Designing a nanobody against a flavodoxin-like protein

How does a binder grip a surface made mostly of loops, where exposed backbone lies among aromatic rings, small hydrophobic patches and lysines? That is the problem at this site on the flavodoxin-like domain-containing protein of Ligilactobacillus pobuzihii. Nothing here is measured in a lab: the structures are computed, and every effect is called from a predicted rating of the interface.

The target: MIAVRYSSKSGNTEKVANLIGEKLGVKAASIEEPLPDKADKLYLGGAVHGKMYADLRKYAEKIDPSQVDEVFMFGTSGGAFSIKTEFTKALDKSGVKIGDESLFLHGFAPKIKADLNDKQVEELTAFVDATK

The starting nanobody: QVQLQESGGGLVQAGGSLRLSCAASGSISGLNEMDWDRQAPGKQRELVATIISDGSTGYADSVKGRFTISRDNAKNTVYLQMNSLKPEDTAVYYCNAYGIDDDDKEYLYWGQGTQVTVSS

The predicted pose of the binder on its target:
Amino acid sequence: MIAVRYSSKSGNTEKVANLIGEKLGVKAASIEEPLPDKADKLYLGGAVHGKMYADLRKYAEKIDPSQVDEVFMFGTSGGAFSIKTEFTKALDKSGVKIGDESLFLHGFAPKIKADLNDKQVEELTAFVDATK
Amino acid sequence: QVQLQESGGGLVQAGGSLRLSCAASGSISGLNEMDWDRQAPGKQRELVATIISDGSTGYADSVKGRFTISRDNAKNTVYLQMNSLKPEDTAVYYCNAYGIDDDDKEYLYWGQGTQVTVSS
Repeated sequence: MIAVRYSSKSGNTEKVANLIGEKLGVKAASIEEPLPDKADKLYLGGAVHGKMYADLRKYAEKIDPSQVDEVFMFGTSGGAFSIKTEFTKALDKSGVKIGDESLFLHGFAPKIKADLNDKQVEELTAFVDATK
Repeated sequence: QVQLQESGGGLVQAGGSLRLSCAASGSISGLNEMDWDRQAPGKQRELVATIISDGSTGYADSVKGRFTISRDNAKNTVYLQMNSLKPEDTAVYYCNAYGIDDDDKEYLYWGQGTQVTVSS
């Protein structure tokens, strides 16, 4: 079973999650939505604007490795920063397997919705193809 | 509550320089991200430069190497040094500031914008 979950304050990460879900044939939902009893793959993402969001960090720390086999990280940010280190630390606390591939897209200002450009759509497609 | 006011825009010839300032009416030391955005006529608003709370910076590819963002917390001011200006840099430039607390409550502040016009 594949699941896609996001924490999004500005809607940009939600837009990315919805595109990932569309390519996987599953409905993306917020981290508030329960996971299935068993998920082989969880695509988990959030936005970063100088700080990893507390709800995403707490969610990642509490993932049950018997329920979720592997997590693939994704996110959006303004600059070419990465929350990958903080995100990885949170996931390591839960003990879930972290996939080798991740997707972090840049150029998204807080609370300004923007469309993905063609390069970003290609990056997202490659990420899904490599992880499904 | 924080209010932001941009200044330093104007008309400049291609190859010239301008320094934009974004003065805050209150402390910016607790904010997580300060950005410069721009919007040219008929185009979407785009992120130009960003600085986050640890001092790290980021830039759009179109301005990298030419523009520098910096902040002065003592003056509650963020700057955008714009060098080697091109006509395609012509836009209204906006400053914004973003914060999020430990309960994920968001704080977003916008300036009114300052016009930059680069003549050929």

Numbering runs sequentially along each chain, not by an antibody scheme. Each round edits the incumbent, the best design so far, at two positions, so neither edit can be judged alone. Target residues are marked as such, and all others belong to the binder.

In round 1, what comes of isoleucine 52 to phenylalanine in CDR2, with aspartate 102 to glutamine in CDR3?

Result: The pair scores below the incumbent and yields no reliable binding pose. Ile52 normally rests against target Gly50 and Phe81, where a ring may be too bulky, and neutral glutamine cannot keep Asp102's salt bridge to target Lys51.

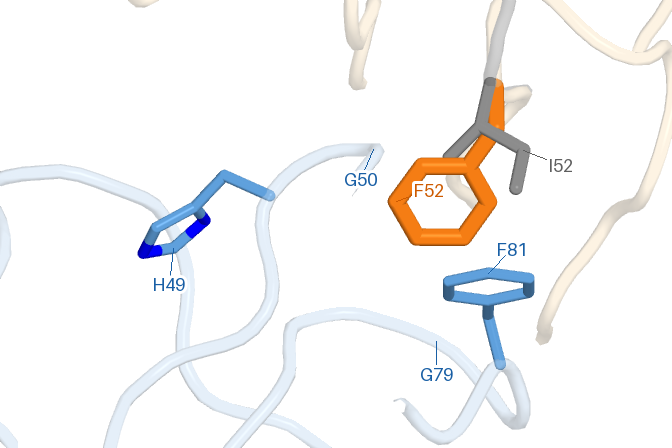
Isoleucine 52 to phenylalanine near target Gly50 and Phe81, with the old side chain gray, the new one orange and target residues blue. Each close-up shows one of several predicted models, with close polar atoms joined by dashes; the text follows the consensus of the predictions, so the two can differ.

How does round 2 fare with tyrosine 98 to phenylalanine and leucine 108 to tyrosine, both in CDR3?

Result: The predicted effect is positive, and both edits carry forward. Phe98 still lies against target His49 and Pro110, but gives up the hydrogen bond to target Tyr53, which Glu106 now makes. Tyr108 keeps leucine's contact with target Lys111 and adds a hydrogen bond to the backbone of target Pro110. These gains apparently outweigh Asp104's lost salt bridge to target Lys9.

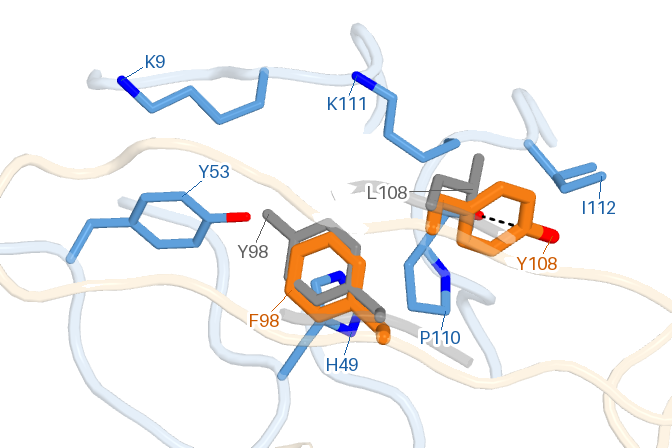
Tyrosine 98 to phenylalanine and leucine 108 to tyrosine, with target His49, Tyr53, Pro110 and Lys111.

What does round 3 bring, with serine 56 to lysine in CDR2 and isoleucine 100 to glutamine in CDR3?

Result: It scores far below the incumbent. Lys56 only grazes target Phe81, which serine touched more fully. Gln100 keeps target Lys51 but loses target Tyr53, and Asp102's salt bridge disappears. A polar amide probably covers the tyrosine ring poorly.

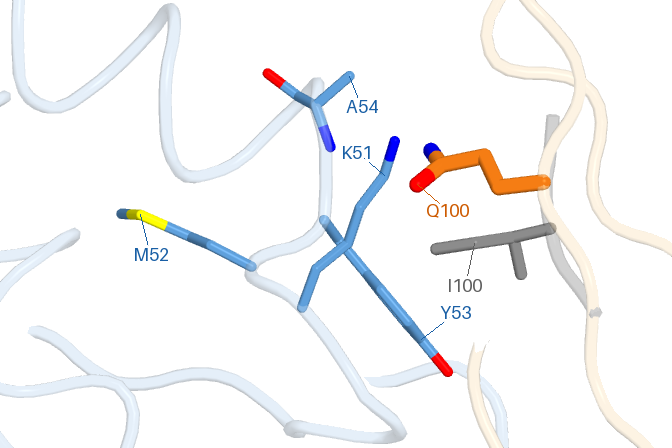
Isoleucine 100 to glutamine beside target Lys51 and Tyr53.

Round 4 tries aspartate 35 to tryptophan in CDR1 and aspartate 104 to asparagine in CDR3. What happens?

Result: The edits are predicted to be very harmful, and no dependable pose emerges. Asp35 hardly reaches target Ala109 and Pro110, but tryptophan may overfill the gap. Asparagine removes a like charge near target Asp55, yet may be a weaker partner for the backbone of target Ala54 and Asp55, where Asp104 hydrogen bonds.

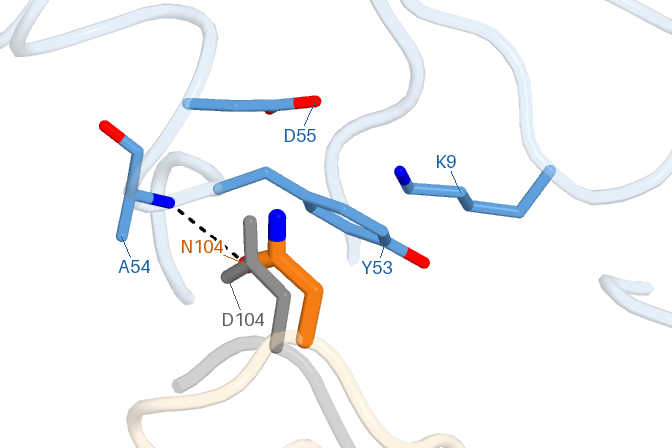
Aspartate 104 to asparagine near target Ala54 and Asp55.

What about round 5, aspartate 35 to tyrosine with isoleucine 100 to phenylalanine?

Result: This design is superior by the score and becomes the incumbent. Tyr35 reaches across target Ala109, Pro110 and Ile112 and hydrogen bonds to the proline's backbone. Phe100 keeps isoleucine's contacts with target Lys51 and Tyr53, adds target His49 and Met52, and makes a backbone hydrogen bond to that lysine. Both rings seem to fill space left open before.

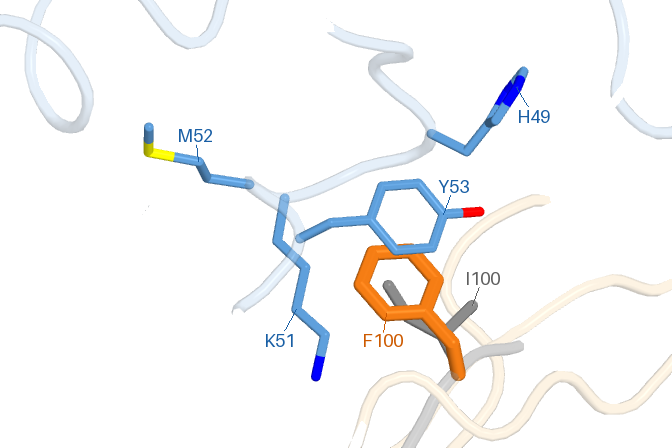
Isoleucine 100 to phenylalanine among target His49, Lys51, Met52 and Tyr53.

In round 6, what is the effect of leucine 31 to phenylalanine in CDR1 and threonine 57 to lysine in CDR2?

Result: The pair is predicted to be helpful and is kept, though the contacts do not clearly say why. Position 31 has no lasting target contact either way, and Lys57 merely brushes target Phe81, losing threonine's backbone hydrogen bond to target Ala80. The benefit may be indirect, since Leu47 settles onto target Gly78 and Thr50 onto target Phe81.

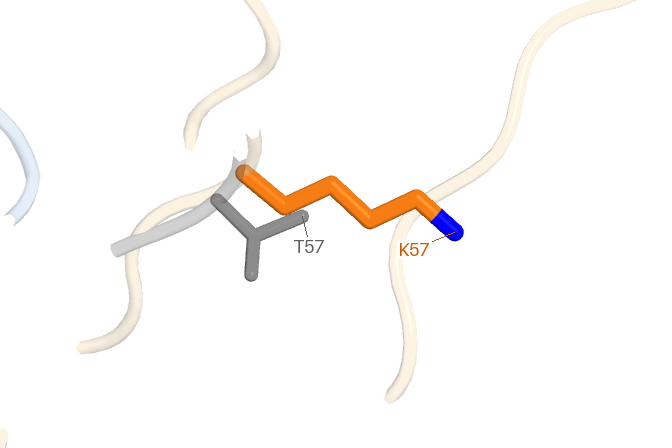
Threonine 57 to lysine, with no target residue near enough to draw.

Where does round 7 lead, with isoleucine 52 to leucine and, in CDR3, lysine 105 to aspartate?

Result: The predicted effect is strongly negative. Leu52 keeps target Phe81 but trades target Gly50 for Gly79, and the contacts just gained by Leu47 and Thr50 vanish. Position 105 stays off the target, although its charge reversal could still matter.

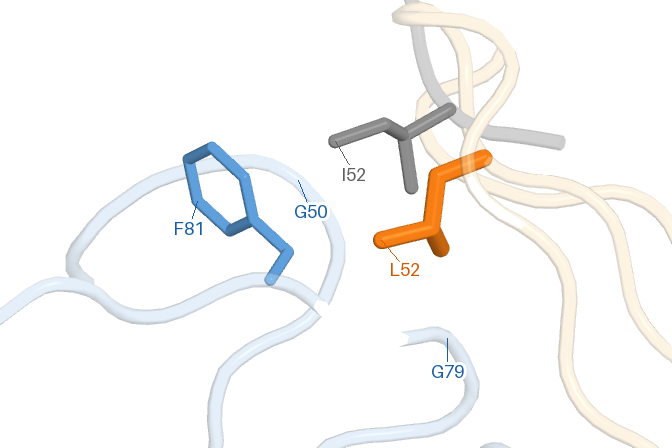
Isoleucine 52 to leucine near target Gly50, Gly79 and Phe81.

How do phenylalanine 100 to leucine and tyrosine 108 to aspartate compare in round 8?

Result: They are far inferior by the score. Leu100 holds only target Tyr53, losing target Met52 and the backbone bond to target Lys51. Asp108 forms a salt bridge with target Lys111, which tyrosine simply leaned on, but the new charge pair does not rescue the design.

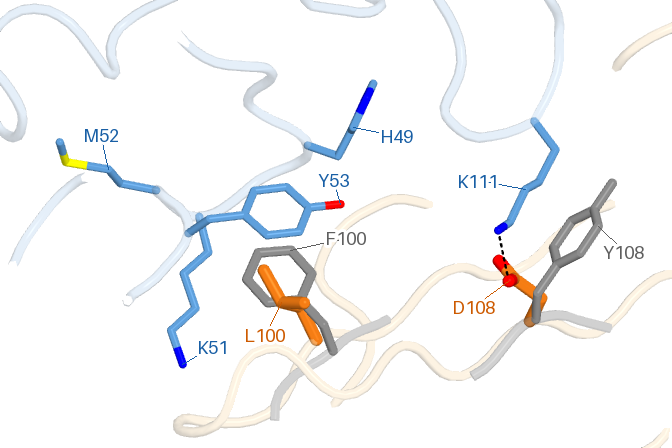
Phenylalanine 100 to leucine and tyrosine 108 to aspartate, with target Lys51, Met52, Tyr53 and Lys111.

What follows in round 9 from glutamate 33 to aspartate in CDR1 and phenylalanine 98 to lysine?

Result: The variant scores well below the incumbent, with no trustworthy pose. Aspartate may be too short for Glu33's hydrogen bond to target His49. Lysine would bring positive charge close to target Lys111, where Phe98 offers a nonpolar face.

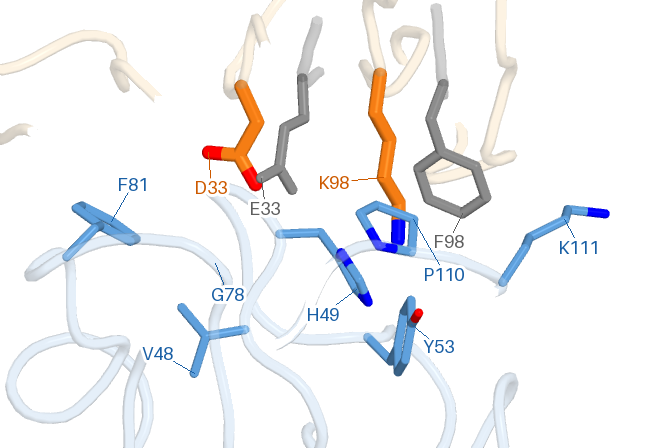
Phenylalanine 98 to lysine and glutamate 33 to aspartate, with target His49, Pro110 and Lys111.

And in round 10, tyrosine 35 to serine with aspartate 104 to methionine?

Result: The predicted effect is sharply negative, and the pose is unresolved. Serine is probably too small to span target Ala109, Pro110 and Ile112, while methionine lacks the oxygens Asp104 offers the backbone of target Ala54 and Asp55.

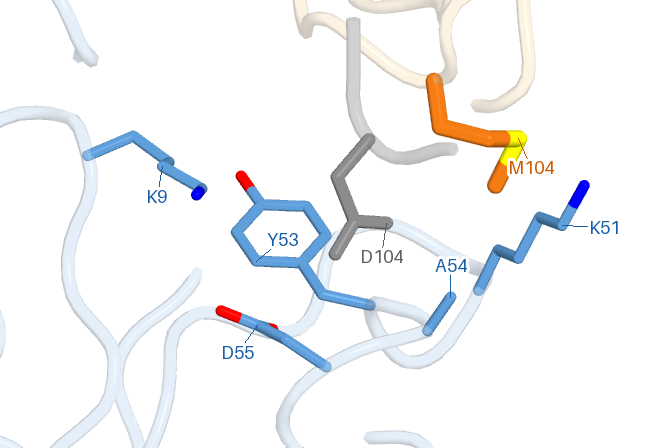
Aspartate 104 to methionine beside target Tyr53, Ala54 and Asp55.

Round 11 pairs asparagine 32 to tyrosine, in CDR1, with tyrosine 35 to tryptophan. How does it score?

Result: Far below the incumbent, and without a convincing pose. A ring at 32 could disrupt asparagine's hydrogen bond to the backbone of target His49. Tryptophan at 35 is wider than tyrosine and lacks the hydroxyl suited to the backbone of target Pro110.

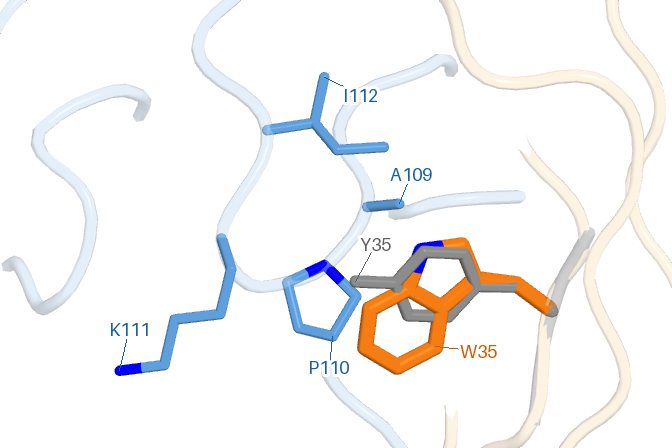
Tyrosine 35 to tryptophan, overlaid on the earlier design's pose, near target Ala109, Pro110 and Ile112.

What do phenylalanine 100 to tyrosine and aspartate 104 to valine do in round 12?

Result: Together they are predicted to be very harmful, leaving no credible pose. The added hydroxyl might fit badly among target Lys51, Met52 and Tyr53, but valine's inability to replace Asp104's hydrogen bonds could account for the drop by itself.

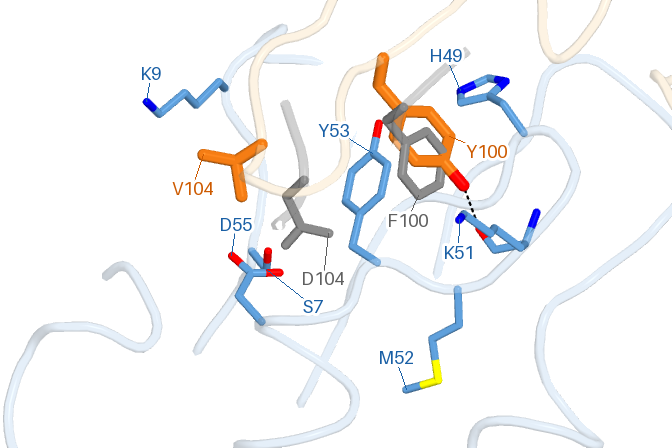
Phenylalanine 100 to tyrosine and aspartate 104 to valine, with target Lys51, Tyr53 and Asp55.

In round 13, how do glycine 58 to proline in CDR2 and phenylalanine 98 to valine turn out?

Result: The design is much inferior by the score and cannot be placed with confidence. Gly58 only skims target Gly79 and Phe81, but proline may distort the binder's backbone. Valine probably cannot span target His49, Pro110 and Lys111 as Phe98 does.

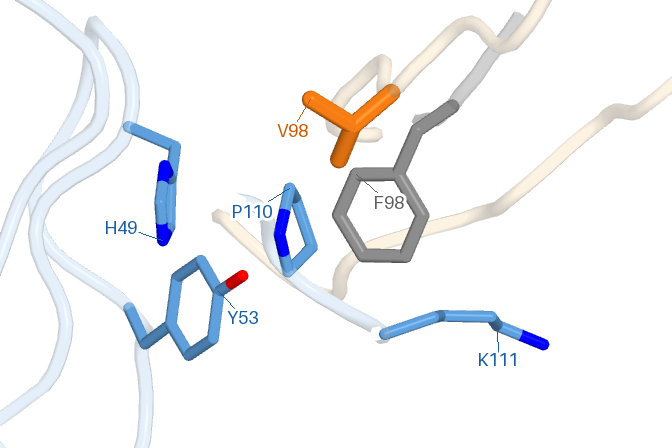
Phenylalanine 98 to valine near target His49, Pro110 and Lys111.

What does round 14 show for phenylalanine 100 to serine and its neighbor, aspartate 101 to glutamate?

Result: The predicted effect is heavily negative. Ser100 scarcely meets target Lys51 and Tyr53 and loses the backbone bond, while either acid at 101 only grazes target Lys51. The missing ring is the likelier cause, and Asp104's regained salt bridge to target Lys9 does not compensate.

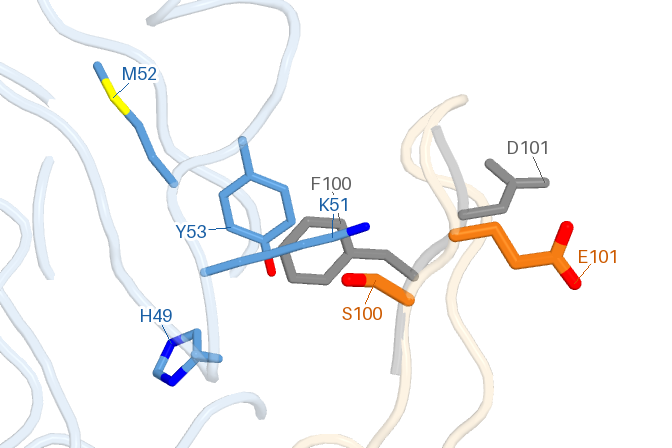
Phenylalanine 100 to serine and aspartate 101 to glutamate, with target Lys51, Met52 and Tyr53.

How does round 15 go, with isoleucine 52 to methionine and, in CDR3, glutamate 106 to tryptophan?

Result: It scores far below the incumbent, and no firm pose is found. Tryptophan removes the carboxylate that hydrogen bonds to target Tyr53 and pairs with target Lys111. Flexible methionine may also sit less snugly against target Gly50 and Phe81.

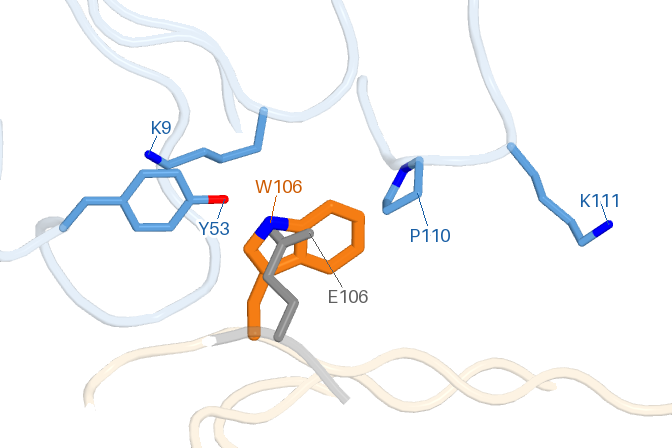
Glutamate 106 to tryptophan among target Lys9, Tyr53 and Lys111.

What happens in round 16, with tyrosine 35 to aspartate and isoleucine 52 to leucine?

Result: The pair is predicted to be strongly harmful. Asp35 again hardly touches target Ala109 and Pro110, giving up tyrosine's hydrogen bond and its contact with target Ile112. Leu52 keeps target Gly50 and Phe81 this time, which points toward the lost tyrosine, though Thr50 also leaves target Phe81.

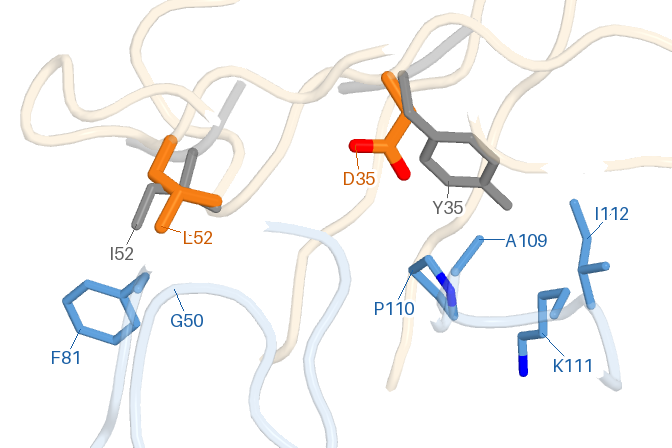
Tyrosine 35 to aspartate and isoleucine 52 to leucine, with target Gly50, Phe81, Ala109 and Pro110.

What comes of isoleucine 52 to valine and tyrosine 108 to alanine in round 17?

Result: The variant is inferior by the score. Val52 still meets target Gly50 and Phe81, and Ala108 still meets target Lys111, but smaller side chains presumably bury less surface. Thr50 again loses target Phe81.

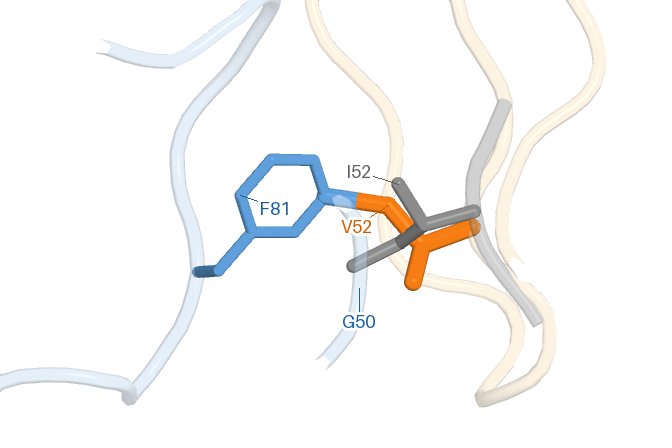
Isoleucine 52 to valine beside target Gly50 and Phe81.

Which design is best overall? The one from round 6, carrying Phe31, Tyr35, Lys57, Phe98, Phe100 and Tyr108. It scores far above the start, and its predicted interface is moderately confident.

Its sequence: QVQLQESGGGLVQAGGSLRLSCAASGSISGFNEMYWDRQAPGKQRELVATIISDGSKGYADSVKGRFTISRDNAKNTVYLQMNSLKPEDTAVYYCNAFGFDDDDKEYYYWGQGTQVTVSS

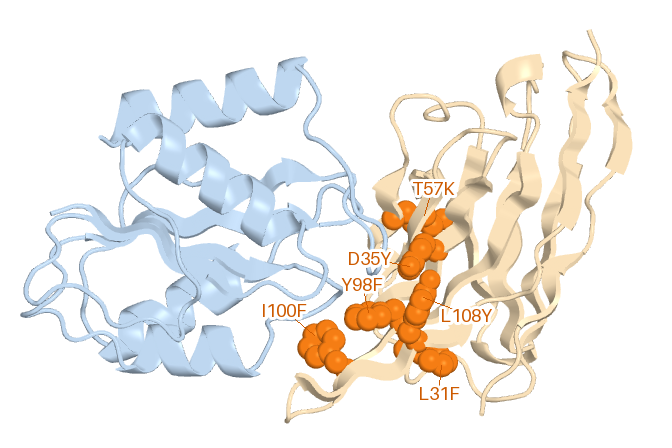
The whole final complex, target pale blue and binder pale orange, with side chains that differ from the start as orange spheres.

What does this target want from a binder? The predictions favor aromatic rings of the proper size against its loops: Tyr35 over target Ala109, Pro110 and Ile112, with a hydrogen bond to backbone, Phe98 against target His49 and Pro110, Phe100 along target Lys51 to Tyr53, and Tyr108 on target Lys111. Leu47, Thr50 and Ile52 cover the patch around target Gly78 and Phe81, and no variant replacing Ile52 matches its incumbent.

Around that core they favor keeping the polar partners: Asn32 and Glu33 for target His49, Asp102 for target Lys51, Glu106 for target Tyr53 and Lys111, and Asp104 for the backbone of target Ala54 and Asp55, despite the nearby like charge. With the caution that every edit is tested in a pair, they argue against tryptophan at 35, small or charged replacements for the rings, removal of those acids, and giving up broad packing for a salt bridge.